The target is a phage metallopeptidase domain-containing protein from a Saprospiraceae bacterium: MVKYFLGLQLVLTLSGCIFTESDPIDELSSQKYPGVDSSLYAAFSMFEYEGNLRGFSIDLSNSGITASFTDIPEIHVAGQCRYDYLNRKSILIDSIYWHIASGLNRELIVFHELGHCYLDRDHLDTAFSNGICRSIMRSGTCCCQDAYNERNRKYYLDELFGINVKN

The starting design is an 82-residue minibinder: MSPLEQLVEAANSGLPKIARFYFSENRALELEFPKDENGKPIALIIFKNLSRKEVEELKKEILERLSDKIKEIAKFTSEFSF

The predicted pose of the binder on its target:
Amino acid sequence: MVKYFLGLQLVLTLSGCIFTESDPIDELSSQKYPGVDSSLYAAFSMFEYEGNLRGFSIDLSNSGITASFTDIPEIHVAGQCRYDYLNRKSILIDSIYWHIASGLNRELIVFHELGHCYLDRDHLDTAFSNGICRSIMRSGTCCCQDAYNERNRKYYLDELFGINVKN
Amino acid sequence: MSPLEQLVEAANSGLPKIARFYFSENRALELEFPKDENGKPIALIIFKNLSRKEVEELKKEILERLSDKIKEIAKFTSEFSF
């Protein structure tokens, strides 16, 4: 009886080792993007994918760029890229703006800040004759939020990576 | 007074106050007096939404006008906001 129940318990223990909540262990234990809030991982991964499709070799996990959420005190500021005096690059995302933003507007904020922090781009405030932004590197979210949609996404990403100042 | 002249005057005054001087709505120079990781005071000059070319030119001009005491502790940071 004891041998038989011990054998059954060992089988159940092995089954317990398969539980799905340990599935993210590699991400939790390895920290896919060190110093990056996990809510930003999908956007970071998408930036790598879209940049690499366009001929870059982007590896944000080894870039030293950090990213987190905070309450940004400036009114109408959704995100920020900071180059500090120790040459560290950090991204701040406004928590409230992120909470209310659409999925594409969340991507827009992160891609804009990575345009600064990874691509070393300055603001580019040029517009079409109708006032729509030519680049998601425009300062402020005005005039880009609605333009960054499923139809126009490819154009803006081609501009983001195609006008590459790293050249 | 220009934002550059205002920043230099504020920094050289020795008053450890946070101040911001605007070129336009979101483009500015900011002055703070935090401590570094070792607890030593610094005069932190923050370039807000300025291009890299503007920053290099302003950094040079600021360093030329800072007093020797402030220059010894001056540090520069850039921020881009969306």

The site comprises a target strand from Ala78 to Asp84, helical residues including His112 and His116, and loops around Tyr85, Asp122 and Gly140. The binder's fourth strand pairs with the target strand, while Arg52 reaches in from its second helix. All structures and binding outcomes here are model predictions, and none comes from an assay. Each candidate modifies the working design, the best binder so far, and is compared with it.

The first candidate is R52V. Arg52 forms salt bridges with target Asp120 and Asp122 and hydrogen bonds to Tyr83 and nearby backbone. The change is predicted to impair binding severely. Valine keeps only the backbone hydrogen bond to Asp122, probably because its short, nonpolar side chain can neither span the gap nor engage polar groups.

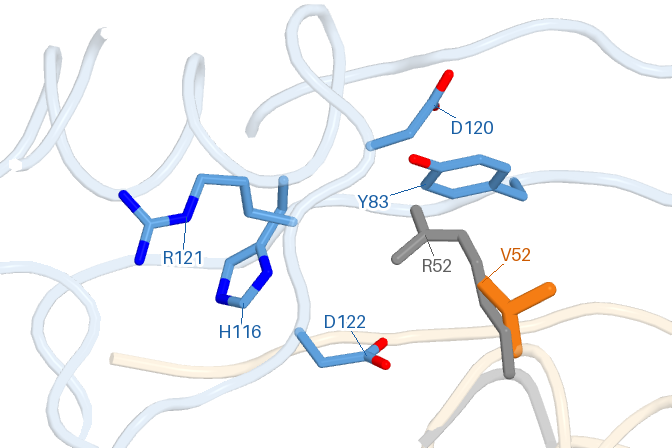
R52V beside target Tyr83, His116 and Asp120 to Asp122, with the old side chain gray, the new one orange and target residues blue. Only one of the repeated predictions is pictured each time, with dashes for its possible hydrogen bonds; a bond that most other predictions lack is treated as absent in the text.

Next, R52G joins E79D, S81H and F82D. On the binder's fourth strand, Glu79 pairs with target Arg82, Ser81 touches Val77, and Phe82 rests against Leu108, Ile109 and His112. The modelled interface deteriorates sharply, and no reliable pose emerges. Stripping the side chain from position 52 and placing a charge near hydrophobic residues could both contribute.

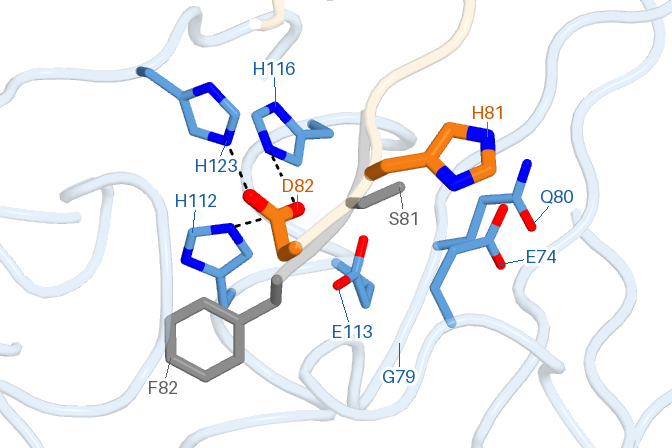
F82D and S81H near target Gln80, His112, Glu113 and His116.

Another candidate combines R52S, T77S, F80Y and F82L. Besides Arg52 and Phe82, it replaces Thr77, which contacts target Arg82, Asp84 and Tyr85, and Phe80, which lies against Tyr83, His116 and His123. Predicted binding is about the same. Ser52 hydrogen bonds to target Asp122, and Leu82 still reaches Ile109 and His112. In this combination, at least, the arginine's salt bridges appear dispensable.

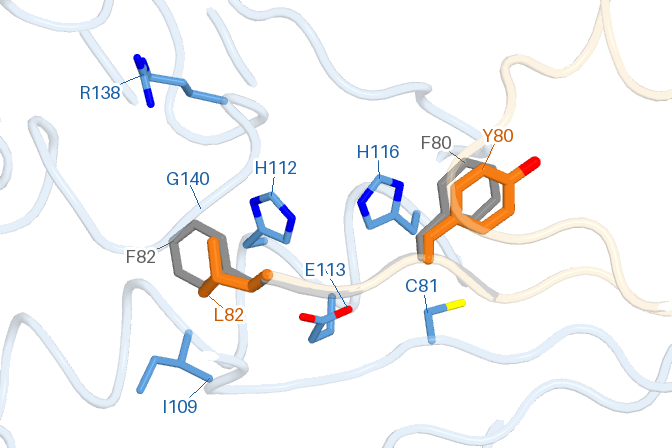
F82L and F80Y with target Cys81, Ile109, His112 and His116.

R52Q, S78I, E79K and F82W follow. Binder Ser78 pairs with target Tyr83 through its backbone, next to Glu79 and its salt bridge. The modelled interface holds roughly level. Ile78 adds packing on Tyr83, and Trp82 hydrogen bonds to the backbone of target Arg138 and Gly140, but Lys79 puts a positive charge near Arg82. Gains and losses may cancel.

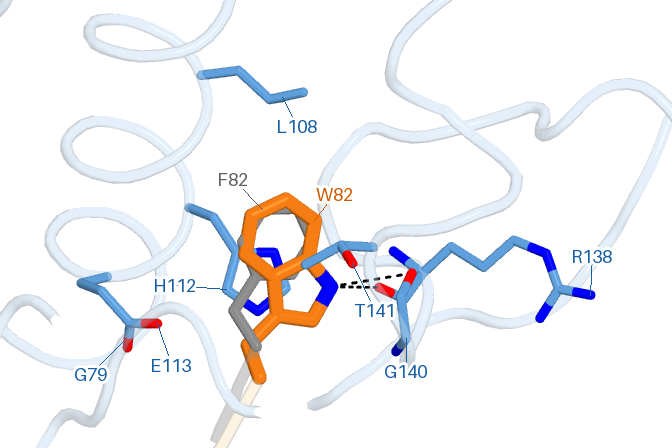
F82W among target Leu108, His112, Arg138 and Gly140.

R20K, D36E, R52E and F80M are tried together. Binder Arg20, on the first strand, pairs with target Glu74, while Asp36, in a loop, only grazes Tyr85. This set is predicted to diminish binding. Lys20 preserves the salt bridge, but Met80 lacks the contact with target Tyr83, and Glu52 retains only a backbone bond. An acid near target Asp120 and Asp122 is a plausible liability, though it is not tested alone.

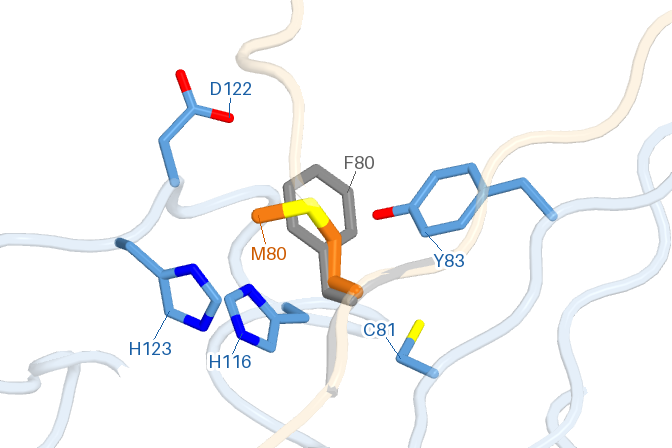
F80M with target Cys81, Tyr83, His116, Asp122 and His123.

F76L alters a fourth-strand residue that hardly meets target Asp84 and Tyr85. The modelled interface deteriorates. Leu76 gains a backbone hydrogen bond with Tyr85, yet binder Ile42 and Leu44 lose their packing on that ring. The phenylalanine may therefore help by holding its neighbours in place.

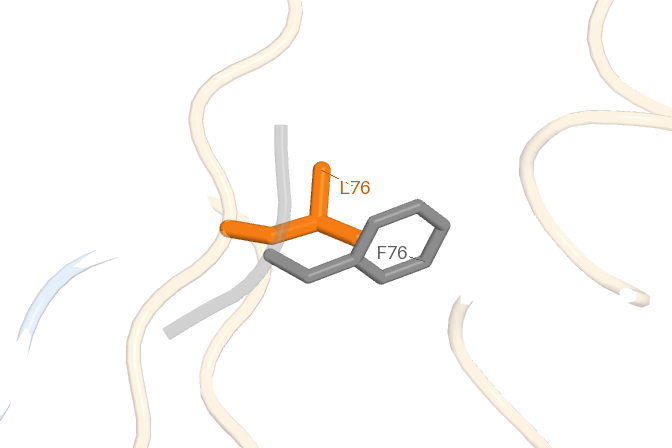
F76L, with no target residue close enough to be drawn.

R52Y exchanges the arginine's salt bridges to target Asp120 and Asp122 for an aromatic ring. It is predicted to leave binding essentially unchanged. Tyrosine lies against target Tyr83 and Asp120 to Asp122 and hydrogen bonds to Tyr83 and the His116 backbone. Reach and hydrogen bonding, both missing from valine, seem able to substitute for charge.

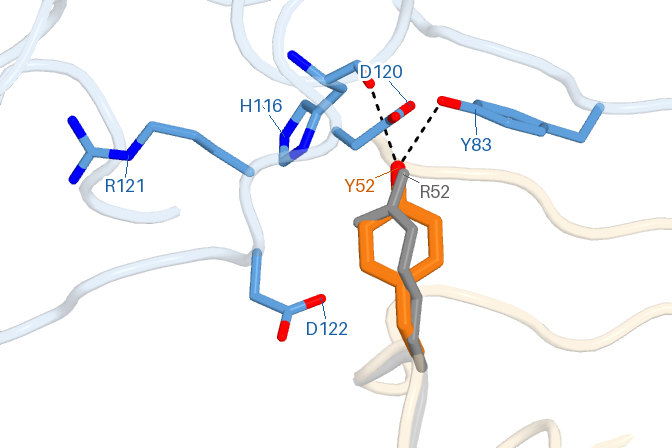
R52Y beside target Tyr83, His116 and Asp120 to Asp122.

The next candidate carries D36N, E37D, S78R and E79K. Binder Glu37 and Glu79 form salt bridges with target Arg88 and Arg82, while Asp36 and Ser78 sit by Tyr85 and Tyr83. These changes are predicted to impair binding greatly, leaving no dependable pose. Since E79K was tolerated in another combination, the added positive charge of Arg78 or the shortened acid at 37 may share the blame.

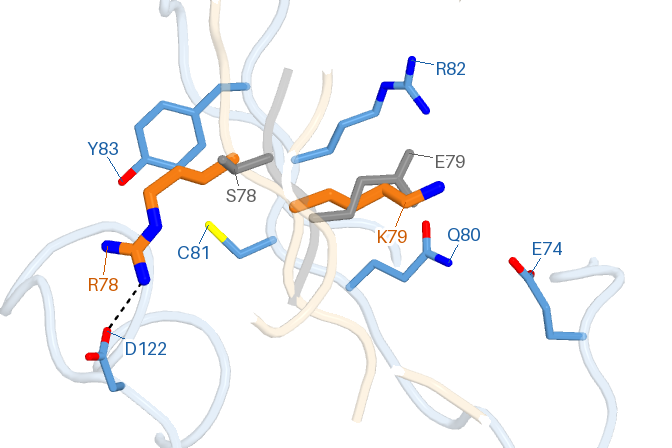
E79K and S78R near target Glu74, Gln80, Arg82 and Tyr83.

E37F, E79Q, F80Y and S81L replace those same two glutamates, along with the residues touching target His116 and Val77. The set is predicted to diminish binding. Leu81 packs against target Val77 and Gln80, but Phe37 finds no lasting partner and Gln79 makes only glancing contact. Losing the salt bridges is a likely cost.

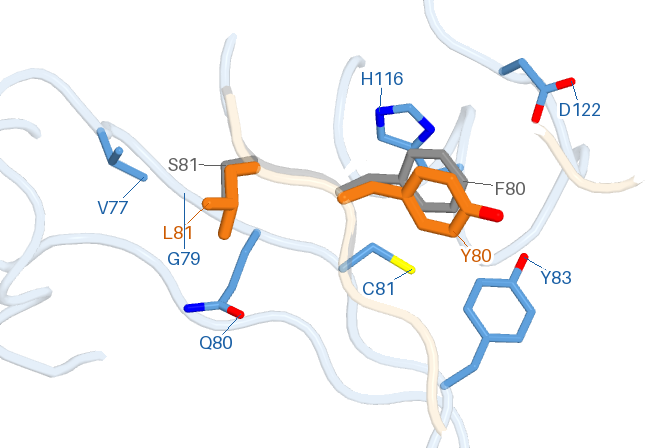
F80Y and S81L with target Val77, Gln80, Tyr83 and His116.

D36E, E37D, L44F and K75F concentrate around target Tyr85, on which binder Leu44 and Lys75 both pack from neighbouring strands. The modelled interface deteriorates badly, and the binder has no trustworthy placement. The added rings might crowd the tyrosine, although the loop changes could matter too.

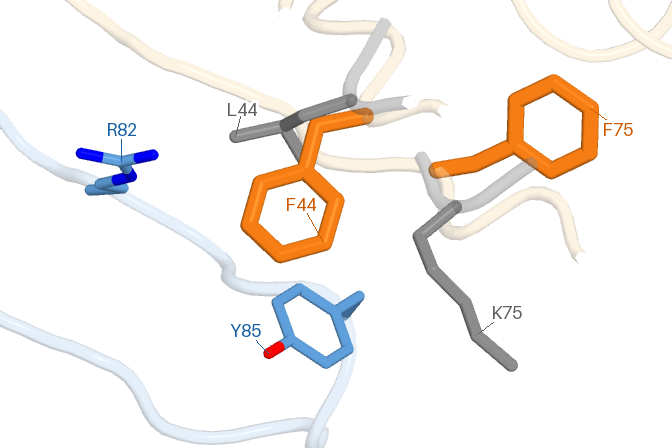
K75F and L44F overlaid on the working design's pose, near target Arg82 and Tyr85.

S51N, R52N, F76R and E79Y come next. Binder Ser51, just before the helix, touches target Asp122 alongside Arg52; Phe76 and Glu79 lie by Tyr85 and Arg82. The combination is predicted to diminish binding steeply. Without a credible pose, there are no new contacts to identify the cause.

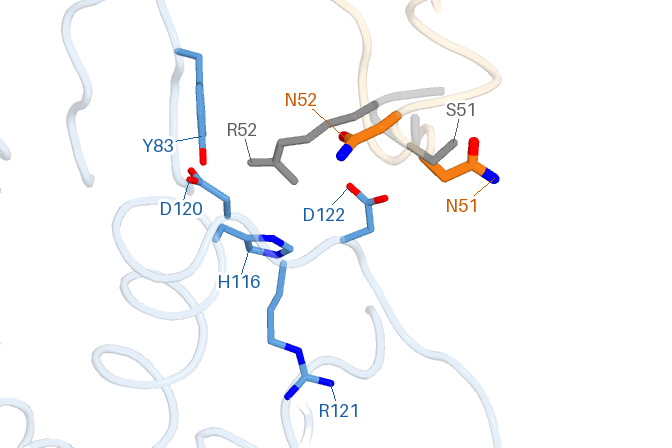
R52N and S51N overlaid on the working design's pose, near target Tyr83 and Asp120 to Asp122.

F82N removes the terminal ring that lies among target Leu108, Ile109, His112, Gly140 and Thr141. Predicted binding stays about level. Asparagine gives up the leucine and isoleucine contacts but keeps His112 and hydrogen bonds to the Thr141 backbone. This pocket apparently accepts a neutral polar group too.

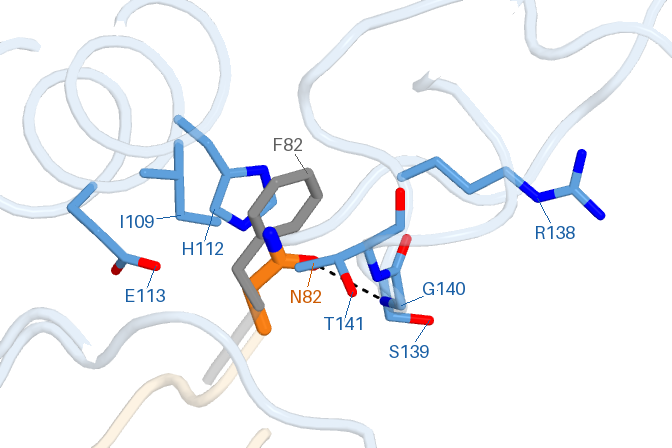
F82N among target Ile109, His112, Gly140 and Thr141.

S78I now appears alone, replacing a serine whose contact with target Tyr83 runs through the backbone. It is predicted to improve binding and enters the working design. Isoleucine preserves the pairing and packs on the tyrosine, although binder Phe80 loses its own contact there. The branched side chain, well suited to strands, may also steady the paired segment.

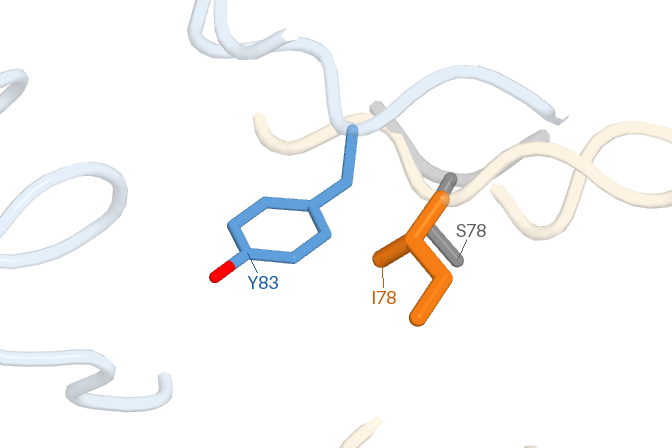
S78I beside target Tyr83.

On this background, F80Y adds a hydroxyl to a ring now touching target His116 and Asp122. The modelled interface is little changed, so phenylalanine stays. Tyrosine hydrogen bonds to Asp122, but binder Leu44 loses contact with target Tyr85. The new bond may merely repay the cost of taking the hydroxyl out of water.

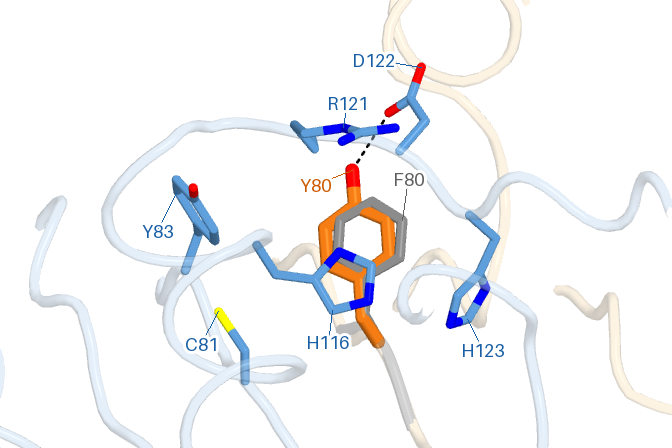
F80Y with target Cys81, His116, Asp122 and His123.

F82I revisits the terminal ring and its contacts from target Leu108 to Thr141. It is predicted to have little effect on binding and is set aside. Isoleucine loses Leu108 but packs on target Ala78 and Gly79, keeping the backbone pairing, in what looks like an even trade.

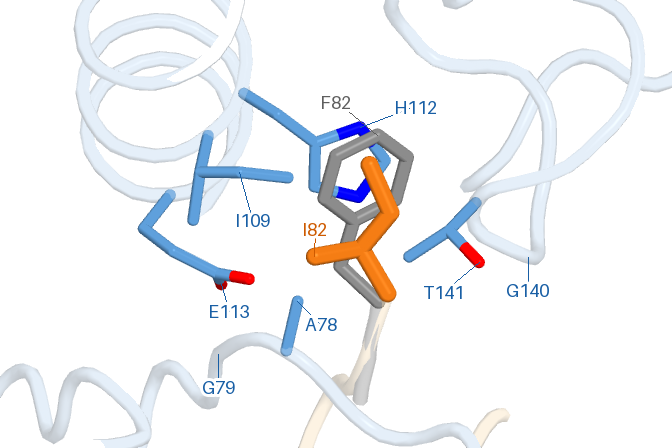
F82I among target Ala78, Gly79, Ile109 and His112.

F82I then returns with L15E, R52K and S81T. Binder Leu15 sits in a loop with no steady partner, Arg52 pairs with target Asp120 and Asp122, and Ser81 contacts Val77, Gln80 and His123. Together they are predicted to boost binding, and all four are carried forward. Thr81 packs on Val77 and Gln80, the Ile82 backbone hydrogen bonds to target Glu113, and Lys52 keeps the Asp122 salt bridge. Glu15 remains without a partner. A snugger strand end may explain the gain, but no single change can be credited.

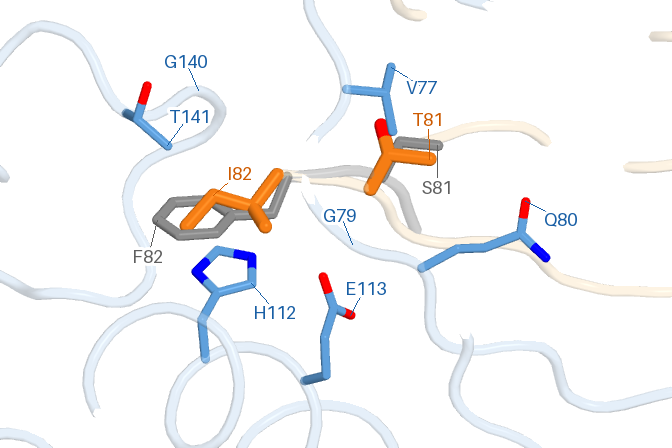
F82I and S81T with target Val77, Gln80, His112 and Glu113.

T81G removes the side chain touching target Val77 and Gln80. The modelled interface deteriorates markedly, and threonine stays. Only the backbone hydrogen bond to target His123 survives. Glycine probably both leaves a gap and loosens the strand.

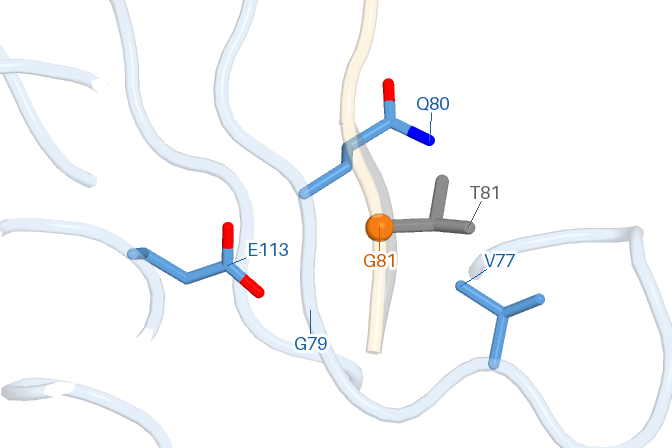
T81G near target Val77, Gly79, Gln80 and Glu113.

K52W replaces a lysine that forms a salt bridge with target Asp122 and hydrogen bonds to the Asp120 backbone. The change is predicted to improve binding and is kept. Tryptophan retains the Asp120 bond and packs on target Tyr83, which binder Phe80 also touches again. This aromatic cluster seems to outweigh the lost charge pair.

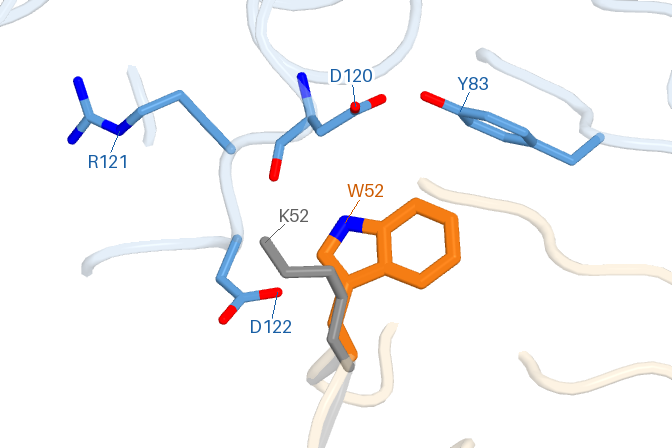
K52W beside target Tyr83, Asp120, Arg121 and Asp122.

The best design overall carries L15E, R52W, S78I, S81T and F82I, and is predicted to bind far better than the start, with a confidently modelled interface: MSPLEQLVEAANSGEPKIARFYFSENRALELEFPKDENGKPIALIIFKNLSWKEVEELKKEILERLSDKIKEIAKFTIEFTI

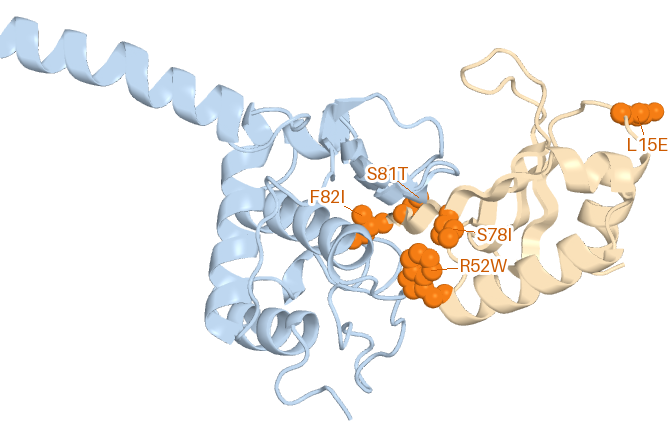
The final complex, with the target pale blue, the binder pale orange and side chains that differ from the start as orange spheres.

For this target, the predictions favor a binder strand that pairs with target Ala78 to Tyr83 through positions 78, 80 and 82. They prefer isoleucine at 78, perhaps for its strand-forming shape, since its packing on Tyr83 is not evident in the final model. Position 80 suits an aromatic ring against target His116, and position 81 a side chain such as threonine against Val77 and Gln80. Position 82 tolerates varied neutral residues. Position 52 does best with a large side chain that packs on target Tyr83 and donates a hydrogen bond, and it needs no positive charge.

Around this core, the predictions favor keeping Phe76, the binder residues surrounding target Tyr85, and the salt bridges from binder Glu37 and Glu79 to target Arg88 and Arg82. They argue against valine at 52, glycine at 81 and leucine at 76. Acids at 52 or 82, arginine at 78 and extra rings at 44 and 75 also look unpromising, though that evidence comes only from combined changes.